# Mutating a minibinder against an MJ0042 family finger-like domain-containing protein

The target is an MJ0042 family finger-like domain-containing protein from Halorubellaceae.

Target sequence: MQCSNCRSDTVAFAVPDDVSEFAPGNGSAAAICTSCLNVFAVESPDDDADLSAVSEAFAVDEEAAVEMALVVGLLSSLALNRSKIETLLEHVEDRGVDPMLVLEELQADTSLQPAVAIGRRRSQLEQLMG

Starting binder: NPPSPPEELYYAYLIYKEVKKLVKEFIRKLKERARAGRARPERDRRYARRFIELVQRALKAPYRTARKILKRIRNIIRAL

A model of the two together, with the target as the first chain:
């Protein structure tokens, strides 16, 4: 499946019911672009979806990886999505994953050309989280 | 209500003691990774930078904020 933003390949992943409100369109599946990290709604996940194929940054707890992919999608409108992002970051932290380090690793991944300025958004989030 | 000066010093001491423990744990884990042949220099350096940044913030923050930062430090150690 191609990215709606840059036409690169995407990974479609399942969104658990308890975090579907954070997915685009409140859906049960979403796709993330392997180049620009655009996150958009899809009808169904890929078989054996692997978010670490997008970036090593997602080589963490499987549920934390999904939640971080949803965070990346919400970063396109940080001010609008602040409350949802904060909630997801707490979920990720409770799973023993540092969300800021994940974002830093995405920023450092030279295989990516993010549509959103990951470094700037990470700094803004770090300030908000205290 | 903010703590009184003697309480504030005691809370700062508690944070310092916990940070000291976490620094030892982080260093031990880095050594174990190196001995096991699992060291990844660029990744391990990013983890170390994040760890140091959080330690510096924890030592400067008010007690309740510092406790939240300690949780993040523990997550860095776990993820290493």
């Amino acid at each position: 499946m191609q990215c709606s933003n840059c036409r690169s390949d995407t990974v479609a992943f399942a969104v658990p019911d308890d975090v579907s409100e954070f997915a685009p369109g409140n859906g049960s599946a979403a796709a993330i672009c392997t180049s620009c990290l655009n996150v958009f709604a899809v009808e169904s996940p890929d078989d054996d979806a692997d978010l670490s194929a997008v970036s090593e940054a997602f080589a963490v707890d499987e549920e934390a990886a999904v939640e971080m992919a949803l965070v990346v999608g919400l970063l396109s409108s940080l001010a609008l999505n602040r409350s949802k992002i904060e909630t997801l970051l707490e979920h990720v932290e409770d799973r023993g994953v540092d969300p800021m380090l994940v974002l830093e690793e995405l920023q450092a991944d030279t295989s990516l050309q993010p549509a959103v300025a990951i470094g700037r958004r990470r700094s803004q989030l770090e300030q908000l989280m205290g | 209500n903010p703590p009184s000066p003697p309480e504030e010093l005691y809370y700062a001491y508690l944070i310092y003691k916990e940070v000291k423990k976490l620094v030892k744990e982080f260093i031990r884990k880095l050594k174990e990774r190196a001995r096991a042949g699992r060291a990844r220099p660029e990744r391990d350096r990013r983890y170390a930078r994040r760890f140091i940044e959080l330690v510096q913030r924890a030592l400067k923050a008010p007690y309740r904020t510092a406790r939240k930062i300690l949780k993040r430090i523990r997550n860095i150690i776990r993820a290493l």

Every structure and every effect on binding here is a computational prediction, not a measurement.

## Lysine 71 to asparagine

Q: Binder Lys71, in helix 3, forms a salt bridge with target Asp94. Does asparagine weaken or strengthen the grip?

A: Neither; the predicted grip is essentially unchanged. Asn71 finds no steady partner and binder Asn75 loses a hydrogen bond, while binder Arg50 gains contact with target Leu101. The bridge seems dispensable, but the starting design remains the running best.

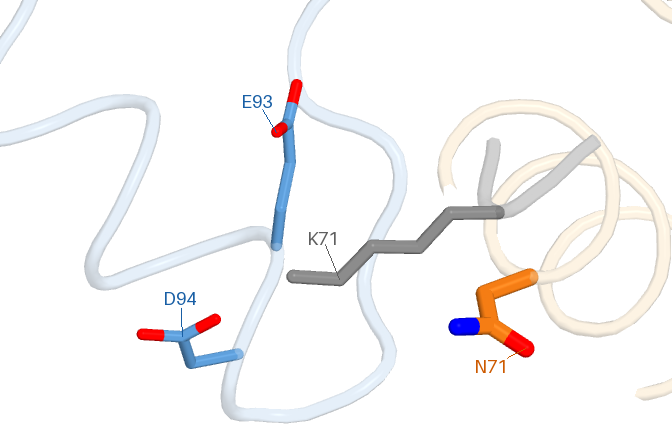
Lysine 71 to asparagine near target Glu93 and Asp94, with the old side chain gray, the new one orange and target residues blue. These views use one predicted model apiece and draw its polar contacts as dashes; the discussion ignores those that don't recur across predictions.

## Arginine 72 to tyrosine

Q: Binder Arg72, in helix 3, pairs with target Glu93. Does tyrosine improve, impair or maintain binding?

A: It likely impairs it. The candidate has no reliable placement on the target, plausibly because a neutral ring cannot replace the salt bridge.

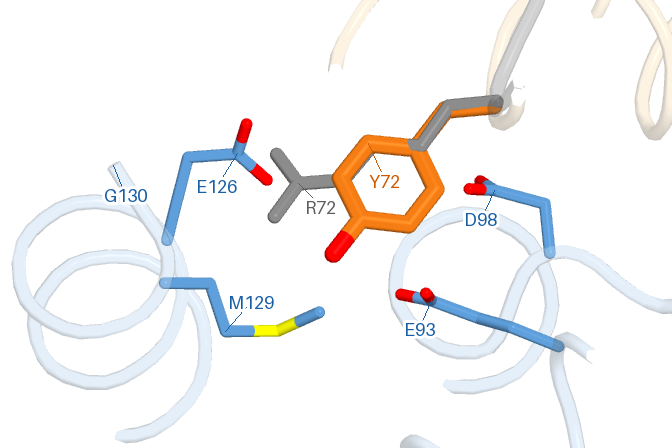
Arginine 72 to tyrosine, overlaid on the earlier pose, near target Glu93, Asp98 and Glu126.

## Arginine 57 to asparagine, arginine 72 to tryptophan

Q: Binder Arg57, in helix 2, bridges to target Glu126, as Arg72 does to Glu93. Do these mutations hold the target more firmly than the running best does?

A: No, less firmly, the prediction says, and the docking is uncertain. Two positive charges facing an acidic surface are gone, and either loss could matter.

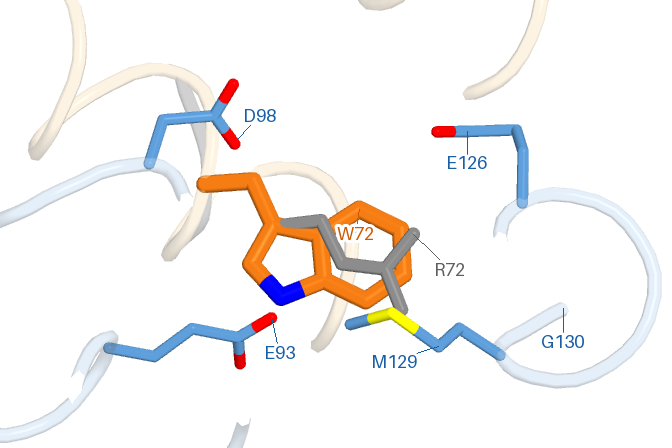
Arginine 72 to tryptophan, overlaid on the earlier pose, near target Glu93, Asp98 and Glu126.

## Arginine 72 to phenylalanine

Q: With phenylalanine replacing the binder arginine that pairs with target Glu93, does binding go down?

A: Yes, predicted binding drops, with no trustworthy pose. Rings with and without a hydroxyl both fall short, which points to the missing charge.

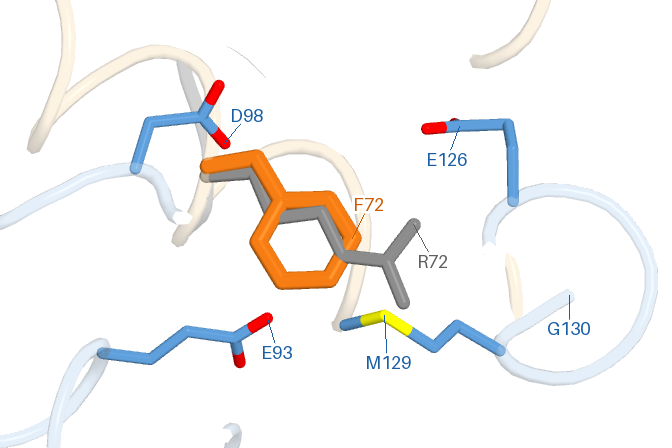
Arginine 72 to phenylalanine, overlaid on the earlier pose, near target Glu93, Asp98 and Glu126.

## Tyrosine 47 to phenylalanine, isoleucine 76 to serine

Q: Binder Tyr47 (helix 2) and Ile76 (helix 3) both rest against target Leu101, and Ile76 also meets Asp98. Do these mutations make a better or worse binder?

A: A worse one, as modelled, with no settled position. Polar serine may suit the leucine poorly, though the two effects cannot be separated.

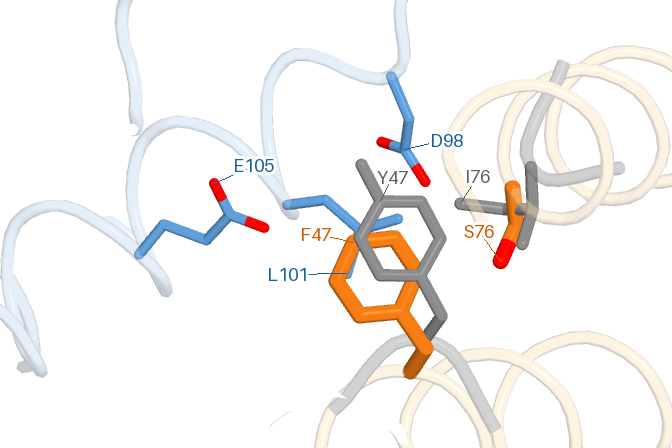
Tyrosine 47 to phenylalanine and isoleucine 76 to serine near target Asp98, Leu101 and Glu105.

## Arginine 78 to methionine

Q: Binder Arg78, in helix 3, only grazes target Gly96. With methionine, is binding tightened or loosened?

A: Seemingly neither, by the prediction. Met78 makes no lasting contact, and the arginine probably had little to lose. The running best stands.

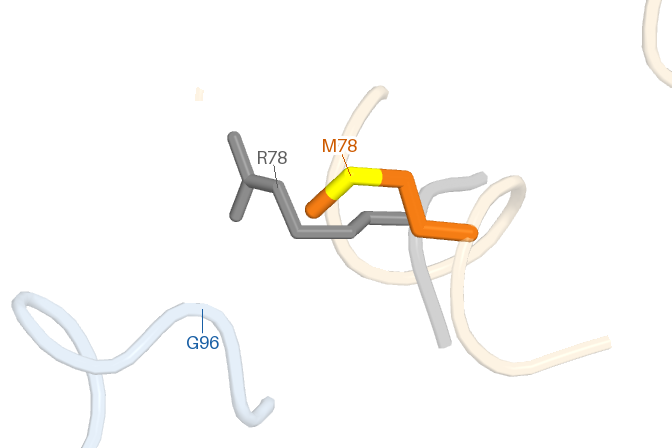
Arginine 78 to methionine near target Gly96.

## Tyrosine 47 to alanine

Q: Binder Tyr47 lies against target Leu101. Does alanine weaken or strengthen the grip?

A: It strengthens the predicted grip, and this candidate becomes the running best. Ala47 just brushes Leu101, while binder Arg43 gains a salt bridge with target Glu105. Removing the ring may give that arginine room to approach.

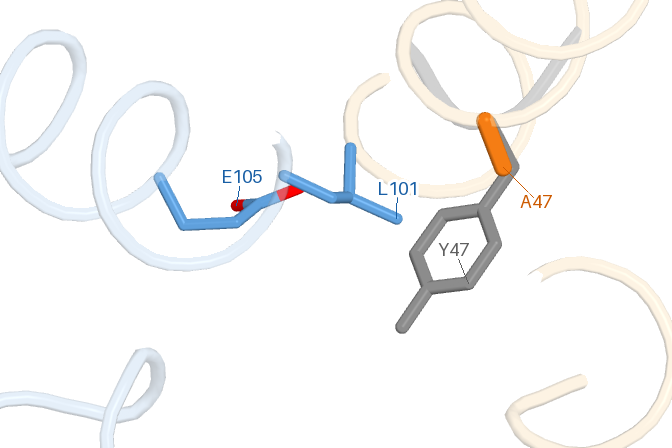
Tyrosine 47 to alanine near target Leu101 and Glu105.

## Isoleucine 15 to valine, arginine 45 to glycine

Q: Neither binder Ile15 (helix 1) nor Arg45 (helix 2) steadily touches the target. Do these mutations improve, impair or maintain binding?

A: They likely improve it, and both carry forward. The new residues also lack steady target contacts, so the interface offers no explanation, and neither can be credited alone.

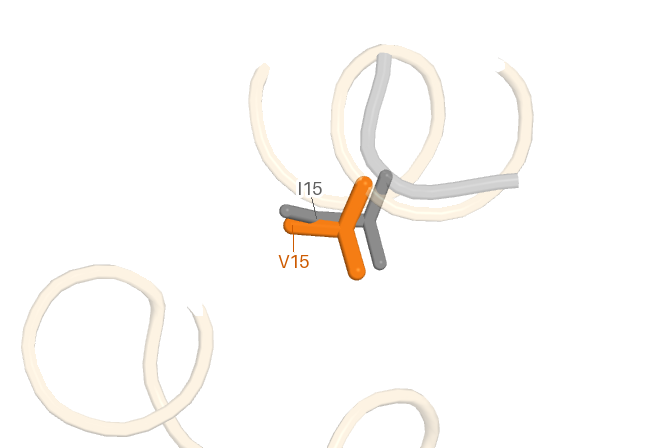
Isoleucine 15 to valine, with no target residue close enough to draw.

## Arginine 50 to histidine, arginine 57 to lysine

Q: Binder Arg50, in helix 2, bridges target Asp98 and Glu126 and leans on Met100. Binder Arg57 pairs with Glu126 and hydrogen-bonds to the target's Gly130 backbone. Is the target held more firmly after these mutations?

A: No, far less firmly in the model. Lys57 keeps only its salt bridge, and His50 makes just a hydrogen bond to Asp98. Binder Arg72 leaves target Glu93 and Gly130 for Asp98 and Glu126. Short, mostly neutral histidine probably cannot span both acids, though the lysine may also contribute.

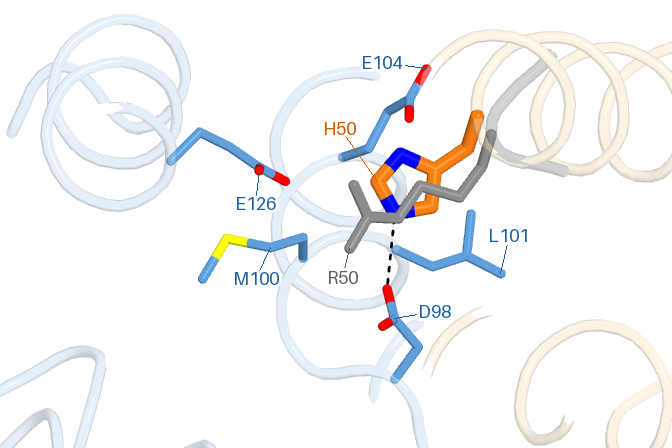
Arginine 50 to histidine near target Asp98, Met100 and Glu126.

## Arginine 46 to glutamine, asparagine 75 to tyrosine

Q: Binder Arg46, in helix 2, pairs with target Glu105 and lies along Glu104 and Ala108. Binder Asn75, in helix 3, hydrogen-bonds to the target's Glu93 backbone and touches Gly96. Do these mutations send binding down?

A: Yes, predicted binding falls sharply, leaving no dependable pose. The lost charge, a bulky ring against the target's loop, or both could be responsible.

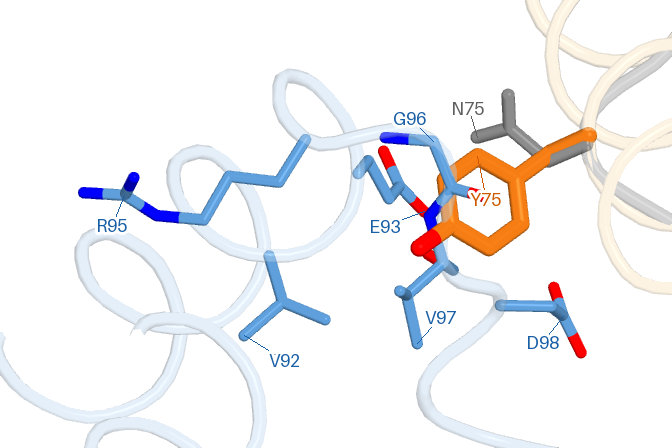
Asparagine 75 to tyrosine, overlaid on the earlier pose, near target Glu93, Gly96 and Asp98.

## Arginine 40 to lysine, asparagine 75 to serine

Q: Binder Arg40, in a loop, bridges to target Glu56, while Asn75 meets target Glu93 and Gly96. Do these mutations give a better or worse binder?

A: A much worse one, computationally, with uncertain docking. Lysine keeps the charge and serine stays polar, but both are shorter, so reach may matter at either site.

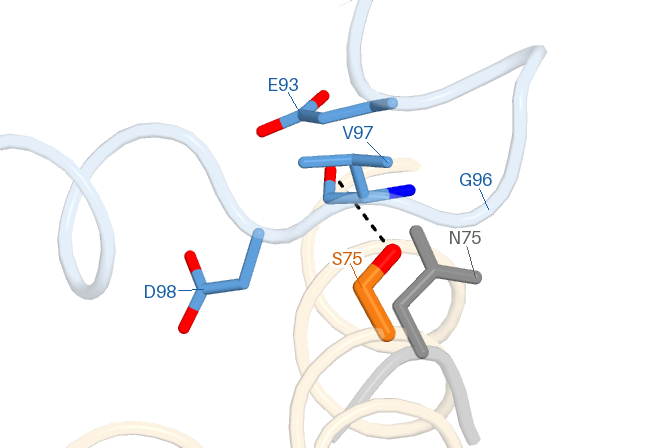
Asparagine 75 to serine near target Glu93, Gly96 and Asp98.

## Arginine 43 to tyrosine, isoleucine 76 to asparagine

Q: Binder Arg43, in helix 2, now rests on target Glu105, and Ile76 on target Asp98 and Leu101. With these mutations, is binding tightened or loosened?

A: Greatly loosened, by the look of the prediction, which cannot place the binder reliably. Losing a charge beside Glu105 or putting an amide beside Leu101 could each be costly.

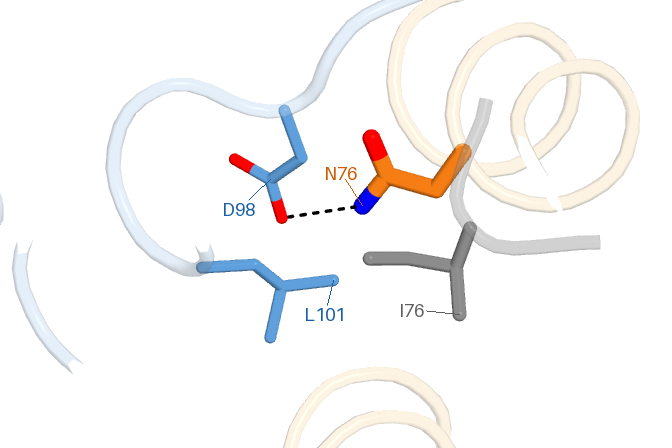
Isoleucine 76 to asparagine near target Asp98 and Leu101.

## Arginine 57 to glutamine, arginine 72 to leucine

Q: Binder Arg57 and Arg72 pair with target Glu126 and Glu93 respectively, and both hydrogen-bond to the target's Gly130 backbone. Do these mutations weaken or strengthen the grip?

A: They greatly weaken the predicted grip, and no convincing pose emerges. Neutral replacements cannot form either salt bridge, the likely reason.

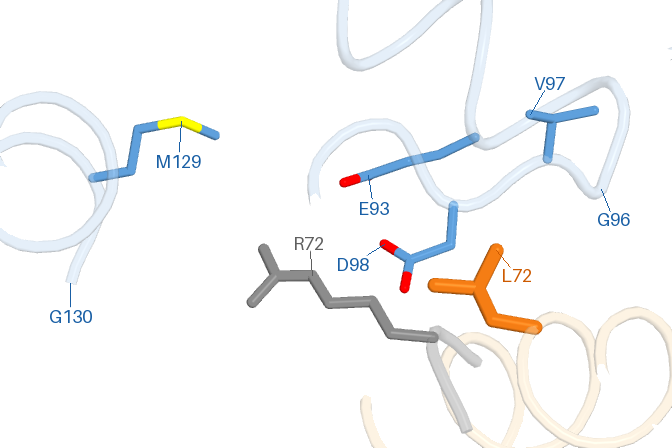
Arginine 72 to leucine near target Glu93, Asp98 and Gly130.

## Isoleucine 76 to valine

Q: Binder Ile76 contacts target Asp98 and Leu101. Does valine improve, impair or maintain binding?

A: It likely improves it greatly, giving a new running best. Val76 keeps only the Asp98 contact, and binder Asn75 now touches that residue too. A slightly smaller side chain that stays nonpolar, unlike serine or asparagine, may let helix 3 settle against the target's loop.

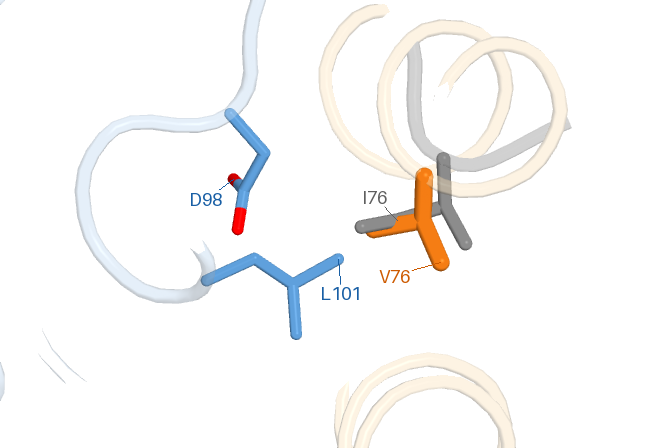
Isoleucine 76 to valine near target Asp98 and Leu101.

## Arginine 40 to histidine, arginine 50 to methionine

Q: Binder Arg40 pairs with target Glu56, and Arg50 engages target Asp98, Glu126 and Met100. Do these mutations hold the target more firmly?

A: No, the modelled hold is far weaker. His40 has no steady partner, and the binder's Met50 keeps only the Met100 contact. Binder Arg72 again abandons Glu93 and Gly130 for Asp98 and Glu126, suggesting that these acids draw in another positive charge when Arg50 is gone.

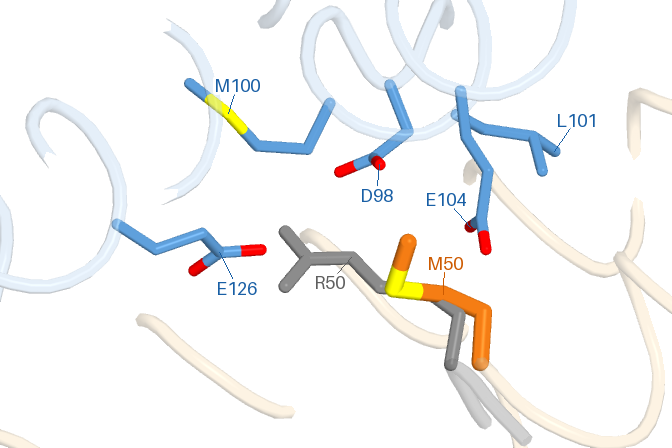
Arginine 50 to methionine near target Asp98, Met100 and Glu126.

## Arginine 72 to histidine

Q: Binder Arg72 links target Glu93 and the Gly130 backbone. With histidine, does binding go down?

A: Yes, steeply in the prediction, and the placement becomes unreliable. Like the other replacements here, histidine probably lacks the necessary reach and dependable charge.

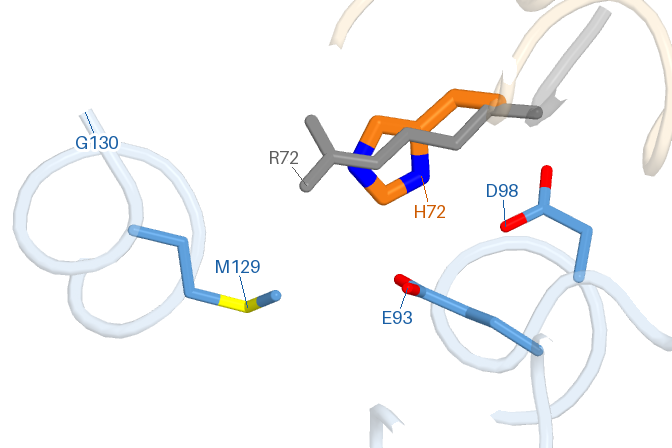
Arginine 72 to histidine near target Glu93, Asp98 and Gly130.

## Alanine 79 to isoleucine

Q: Binder Ala79, in helix 3, lightly brushes target Leu101. Does isoleucine make a better or worse binder?

A: A worse one, as computed, even though Ile79 nestles against target Val97 and Leu101. The added contacts do not explain the drop, though bulk here may hinder the helix's fit.

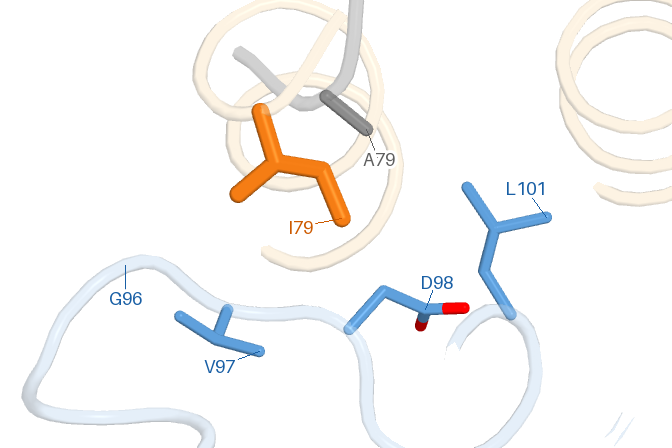
Alanine 79 to isoleucine near target Val97 and Leu101.

## What this target wants from a binder

The best design carries isoleucine 15 to valine, arginine 45 to glycine, tyrosine 47 to alanine and isoleucine 76 to valine. It is predicted to bind far better than the start, with a confidently modelled interface.

Final binder: NPPSPPEELYYAYLVYKEVKKLVKEFIRKLKERARAGRARPERDGRAARRFIELVQRALKAPYRTARKILKRIRNVIRAL

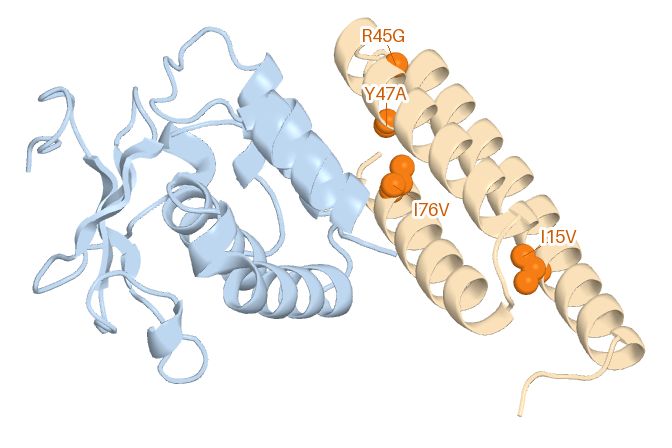
The final complex, with the target pale blue, the binder pale orange and side chains that differ from the start as orange spheres.

The predictions favor long, positive side chains facing the target's acids. Binder Arg72, paired with target Glu93, has the clearest support, since every single replacement fares worse. Binder Arg40 meets target Glu56, Arg43 and Arg46 meet Glu105, Arg50 spans Asp98 and Glu126, and Arg57 also pairs with Glu126. These arginines look worth keeping, as does binder Asn75 against the target's Glu93 backbone, though all are tested only in double mutations. Binder positions 71 and 78 appear more tolerant.

Near target Leu101, the predictions favor small nonpolar binder residues: alanine at 47 and 79, and valine at 76. They argue against extra bulk there, against neutral replacements for Arg72 and, more tentatively, against polar side chains at 76.